Client: The target is a bacterial four helix bundle protein: MKEEGKKYENDLEKRTFRFSVDVIKFLKTIKYSKENDVLKYQLAKAATSIGANYEEAQGAFSKEDFKYKISICFREAKEANYWLRILKEVGISNNETLYDLIQESSELKNIFGSIMKKIHFRKDV

The starting nanobody is: QLQLVESGGGLVQAGGSMRLSCAASRNVRLLWMGWHRQAPGKQRELVAKITKKGELYADSVKGRFTISRDNTKNTVYLQMNSLKVEDTAVYYCAAFSLNLFKDYWGQGTQVTVSS

Computed backbone of the complex, before any changes:
Amino acid sequence: MKEEGKKYENDLEKRTFRFSVDVIKFLKTIKYSKENDVLKYQLAKAATSIGANYEEAQGAFSKEDFKYKISICFREAKEANYWLRILKEVGISNNETLYDLIQESSELKNIFGSIMKKIHFRKDV
Amino acid sequence: QLQLVESGGGLVQAGGSMRLSCAASRNVRLLWMGWHRQAPGKQRELVAKITKKGELYADSVKGRFTISRDNTKNTVYLQMNSLKVEDTAVYYCAAFSLNLFKDYWGQGTQVTVSS
């Protein structure tokens, strides 16, 4: 939760979980094909990894370990956004759900990027 | 603003025990809470940390000190047993906030172990 925005901190565990679920539900609506199977797998893996790594970050013993786990969340959010944009461009599904997921993945990417920038290290602590 | 308030320090004889407490002034999410200490002429060093996944101890206190947390109060305790003169230091409570992504430090409490 940012001090100003405050909605992100308390809901981020729920938000990343919800994103994972929404992506999986969306992927179930896409007709099977060999070509689509690769895209579906890659998106599913990236999207679910965001929440999984954020959950792992909750047990970190150091800022370094926490920031590292957040950097993985950031990378996976970028990757999920990329795969979603590809799905849009190839016309596999072009509805409001896909647009919402593209926007949400971009927002998650920005949130994790901001968290990484806020974490500062001091050698003496 | 979040403040960490230590209590429980003082004078104790070598071989004795003492319990330190640290309470967060606000109910916020904390990734870890823990204790550091600074002896005269030395740099501040980690004593113990606690997260939801477990505890971490400095080698110099392992087996003698126990950190614990009251999950309902954002309060951490340090039980110090078999105290040695070398444990004499100012003990600082520390925490990392998940709400603000900042380190917080208490004002410190003096622990003096006499022979």

How does it sit?

Consultant: It has no reliably predicted placement. All structures and binding outcomes here come from computation, not experiment. Numbering is sequential along each chain, not by antibody convention.

Client: In the first trial, would W to Y at position 32 make a stronger or weaker binder?

Consultant: Much stronger, by prediction. The nanobody now docks, its CDR1 Y32 lying against target F61 and S62 and hydrogen bonding to the K63 backbone. A smaller ring bearing a hydroxyl may fit better here. This becomes the parent sequence, the base for further changes.

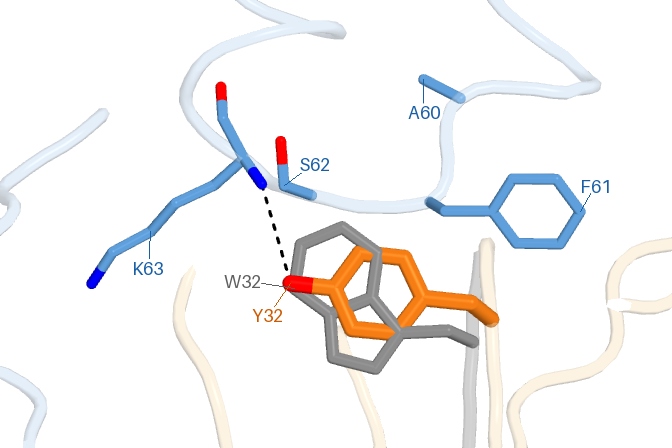
W to Y at position 32 (old side chain gray, new orange), with target F61, S62 and K63 in blue. The close-ups each come from a single predicted structure, whose polar contacts are dashed; only those that persist from model to model count as bonds in the text.

Client: How does K to R at position 53 affect recognition?

Consultant: Predicted recognition suffers, so lysine stays. This CDR2 residue trades its salt bridge with target E55 for one with E56 and leaves Q58. Keeping the charge does not preserve the contacts.

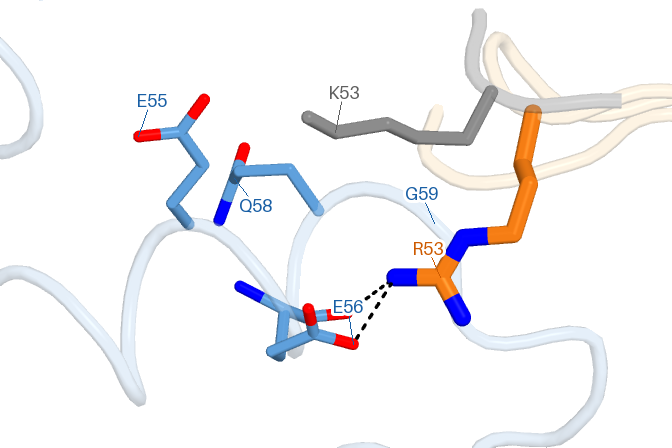
K to R at position 53, with target E55, E56 and Q58.

Client: What's the verdict on K to M at position 49, F to Y at 96, F to L at 101 and K to N at 102?

Consultant: Unfavorable: much weaker predicted binding, with no dependable placement. In the parent sequence, K49 hydrogen bonds to the target's F61 backbone, while CDR3's F96 and F101 meet target F66. Disturbing any of these could be responsible.

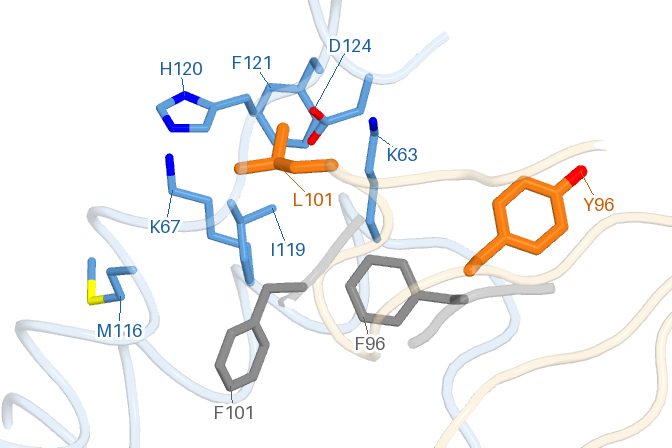
F to L at position 101 and F to Y at 96, overlaid on the parent pose near target K63 and I119.

Client: Would T to F at position 51, K to L at 52, F to W at 101 and K to Y at 102 strengthen or weaken binding?

Consultant: Weaken it greatly in the model, leaving the pose uncertain. Binder K52 gives up the charge that pairs with target E13, and phenylalanine may be too bulky where binder T51 meets target G59 and F61.

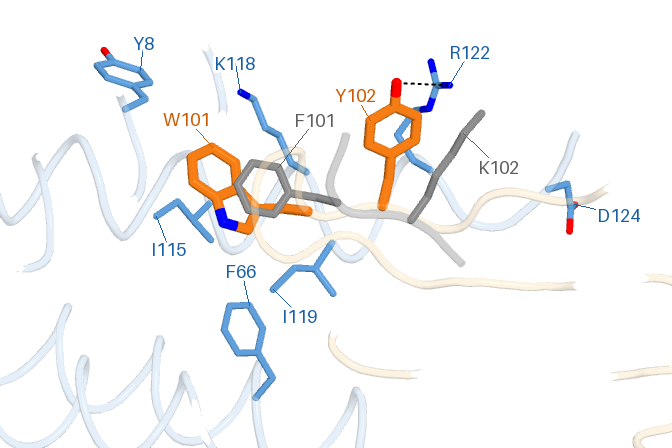
F to W at position 101 and K to Y at 102, with target F66, I119 and R122.

Client: Could you explain the effect of L to V at position 31, T to S at 51, L to T at 100 and D to E at 103?

Consultant: Predicted recognition improves, making this the parent sequence. Binder V31 adds contact with target A60, and S51 hydrogen bonds to the target's G59 backbone, although position 103 loses its salt bridge to target K63. Smaller side chains may let the loops nestle closer, but no change is isolated.

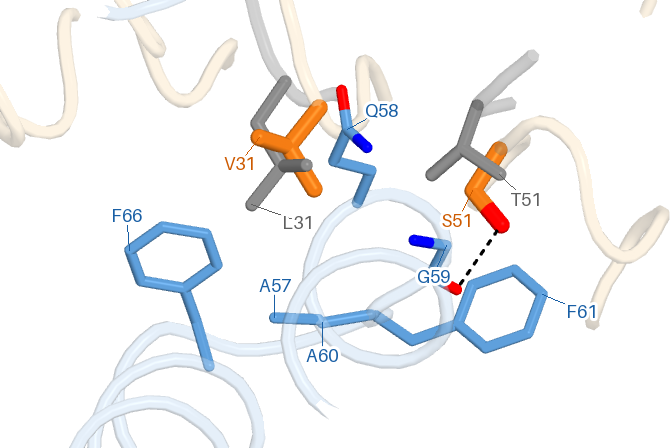
L to V at position 31 and T to S at 51, with target G59, A60 and F61.

Client: What's the verdict on K to R at position 53 in this background?

Consultant: Indifferent: no real predicted difference, so lysine stays. Arginine still touches target G59 and F61 but lacks lysine's salt bridge to E56.

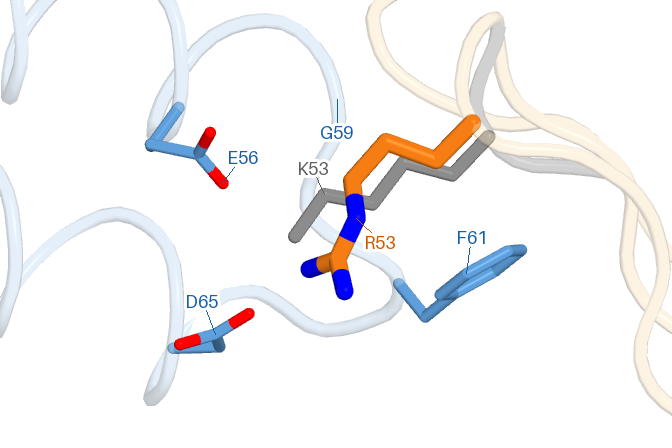
K to R at position 53, with target E56, G59 and F61.

Client: Is binding stronger or weaker with V to L at position 31, Y to F at 32, S to N at 51 and N to D at 99?

Consultant: Neither; it is predicted to be comparable, and the parent sequence stands. Binder F32 keeps the ring contacts without the hydrogen bond, suggesting the ring matters more. Binder L31 loses target A60, while N51 bonds to the target's G59 and A60 backbones, possibly compensating.

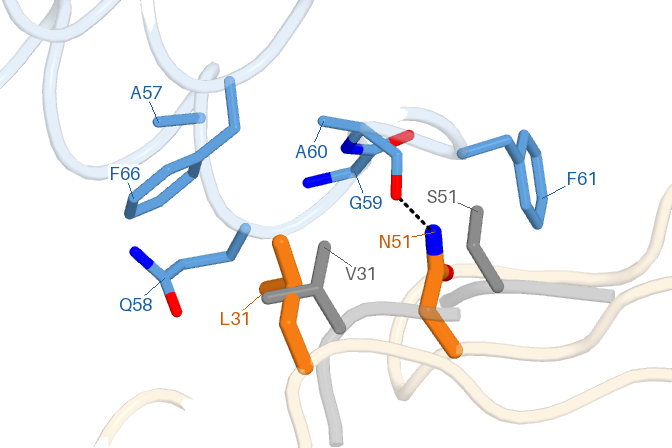
V to L at position 31 and S to N at 51, with target G59, A60 and F66.

Client: What happens to recognition with R to I at position 29, E to T at 55, F to Y at 101 and K to I at 102?

Consultant: It improves in the model, and this becomes the parent sequence. Unlike the lysine, binder I102 rests against target R122, D124 and V125, and its neighbours gain backbone hydrogen bonds there. Binder Y101 adds target I119, while position 29 loses target E13 and Q58. The wider CDR3 contact plausibly outweighs that loss.

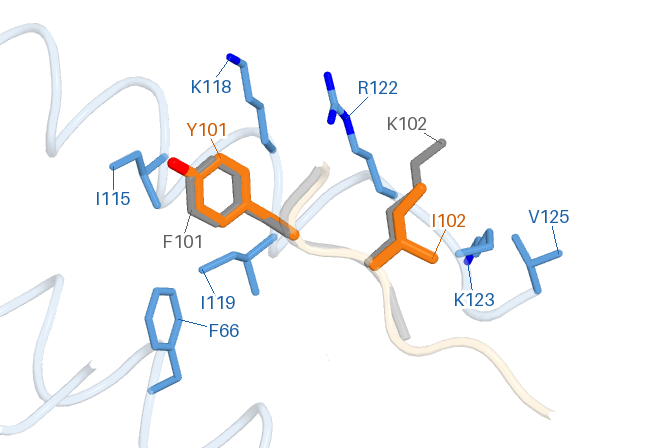
F to Y at position 101 and K to I at 102, with target I119, R122 and V125.

Client: Your verdict on Y to N at position 32, K to V at 52, L to Q at 98 and Y to F at 101?

Consultant: Unfavorable: far weaker expected binding. Binder position 32 loses target S62 and K63, position 52 loses its salt bridge to target E55, and polar Q98 lies against target F66. New hydrogen bonds apparently cannot compensate.

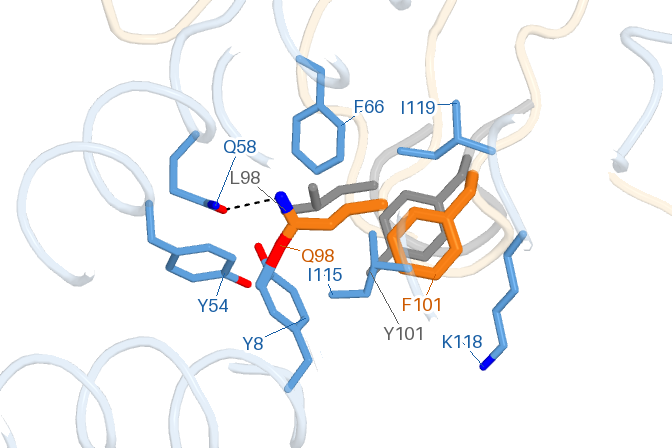
Y to F at position 101 and L to Q at 98, with target Q58, F66 and I115.

Client: Would Y to R at position 32, S to D at 51, L to D at 56 and I to E at 102 give a stronger or weaker binder?

Consultant: Far weaker, by prediction, with no settled pose. The first three all touch target F61 in the parent sequence, and burying charges around that ring is probably costly.

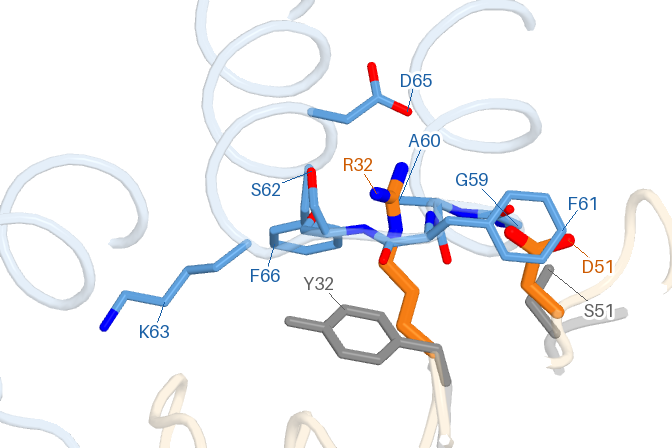
Y to R at position 32 and S to D at 51, overlaid on the parent pose near target G59, F61 and K63.

Client: How does recognition respond to N to E at position 99?

Consultant: It looks essentially the same in the model, so asparagine stays. Neither side chain engages the target consistently.

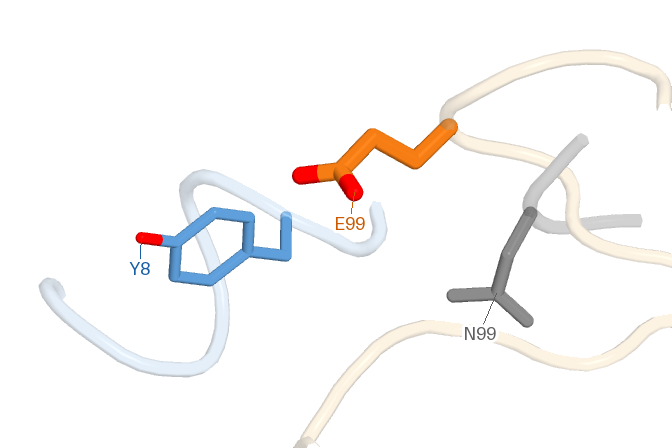
N to E at position 99, with target Y8.

Client: What's the verdict on S to Q at position 51, L to W at 56, Y to L at 101 and Y to W at 104?

Consultant: Unfavorable: much weaker computed binding and no trustworthy docking. Larger residues at 51 and 56 may crowd target F61, and leucine may poorly replace the ring covering target F66, I115, K118 and I119.

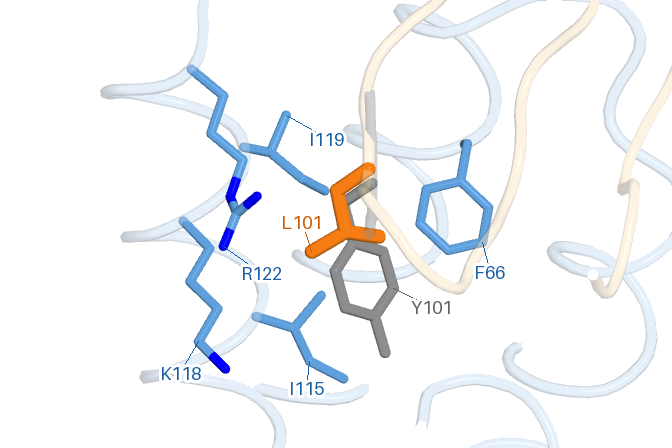
Y to L at position 101, with target F66, I115, K118 and I119.

Client: Would K to W at position 53 strengthen or weaken binding?

Consultant: Neither, by prediction; the parent sequence stands. Tryptophan replaces the salt bridge to target E56 with a hydrogen bond to its backbone, so charge here seems dispensable.

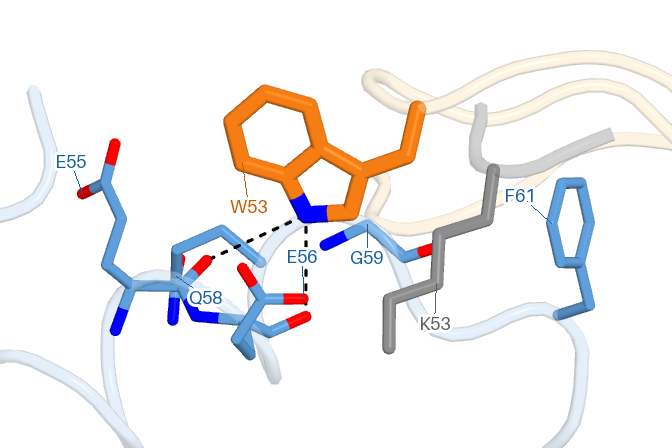
K to W at position 53, with target E55, E56 and G59.

Client: Help me understand the effect of I to V at position 50, F to Y at 96, L to W at 98 and Y to I at 101.

Consultant: Predicted recognition suffers greatly. Binder I101 loses target I115, yet W98 gains target Y8, Y54 and I115, so the contacts offer no clear explanation. Losing the ring at 101 is one possibility.

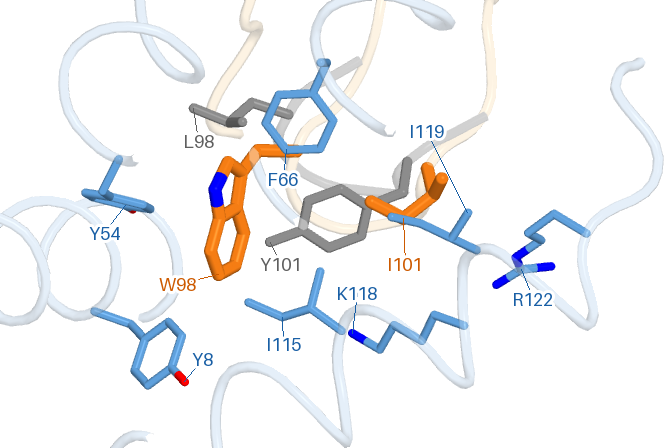
Y to I at position 101 and L to W at 98, with target Y8, Y54, F66 and I115.

Client: And the verdict on V to Q at position 31, K to V at 49, T to F at 55 and Y to I at 101?

Consultant: Unfavorable: far weaker modelled binding. Binder positions 31 and 101 both leave target F66, and V49 loses the hydrogen bond to the target's F61 backbone. Together these probably loosen the interface's core.

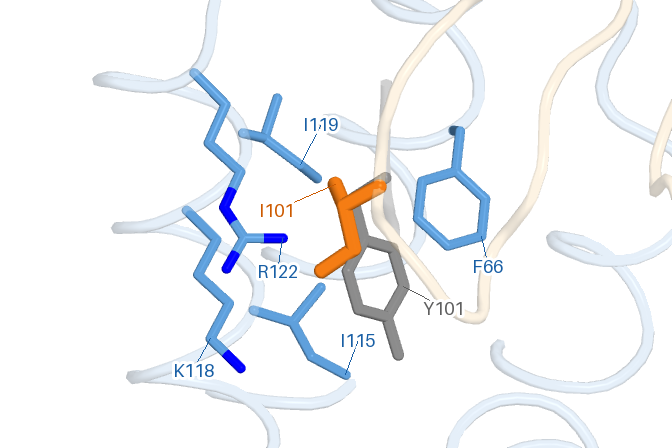
Y to I at position 101, with target F66, I115, K118 and I119.

Client: Would Y to E at position 32 make a stronger or weaker binder?

Consultant: Much weaker, by prediction, with no reliable placement. This change alone replaces the ring against target F61 and S62 with a charge, suggesting that ring is an anchor.

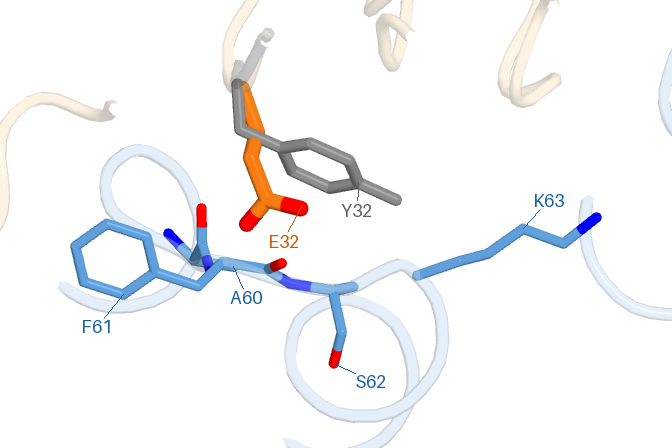
Y to E at position 32, overlaid on the parent pose near target F61, S62 and K63.

Client: Which design is best overall?

Consultant: The current parent sequence, confidently placed and predicted to bind far better than the start: QLQLVESGGGLVQAGGSMRLSCAASRNVILVYMGWHRQAPGKQRELVAKISKKGTLYADSVKGRFTISRDNTKNTVYLQMNSLKVEDTAVYYCAAFSLNTYIEYWGQGTQVTVSS

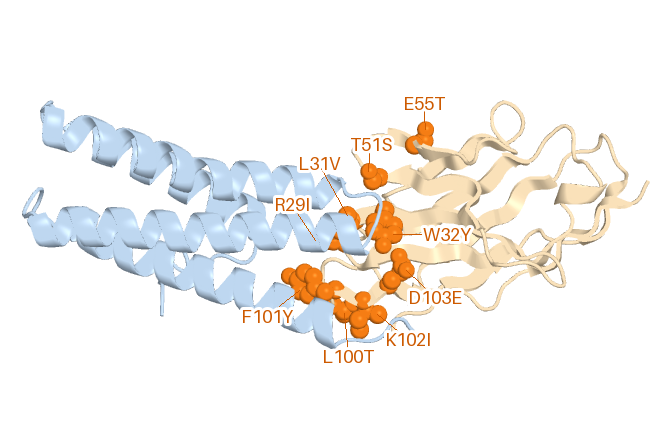
The final complex, target pale blue and binder pale orange, with side chains that differ from the start as orange spheres.

Client: What does this target want from a binder?

Consultant: The predictions favor covering target F61 and F66. Around F61, they favor tyrosine or perhaps phenylalanine at binder position 32, a small polar residue at 51, hydrophobic L56, and K49 bonding to the target backbone. Around F66, they favor binder V31, F96 and L98, with an aromatic ring at 101. Binder I102 extends contact to the target's tail, and K52 pairs with target E55, while positions 53 and 99 are more forgiving.

They disfavor glutamate at 32 and, judging only from combined changes, new charges around target F61, bulk at binder position 51, replacing K49 or K52, and aliphatic residues at 101.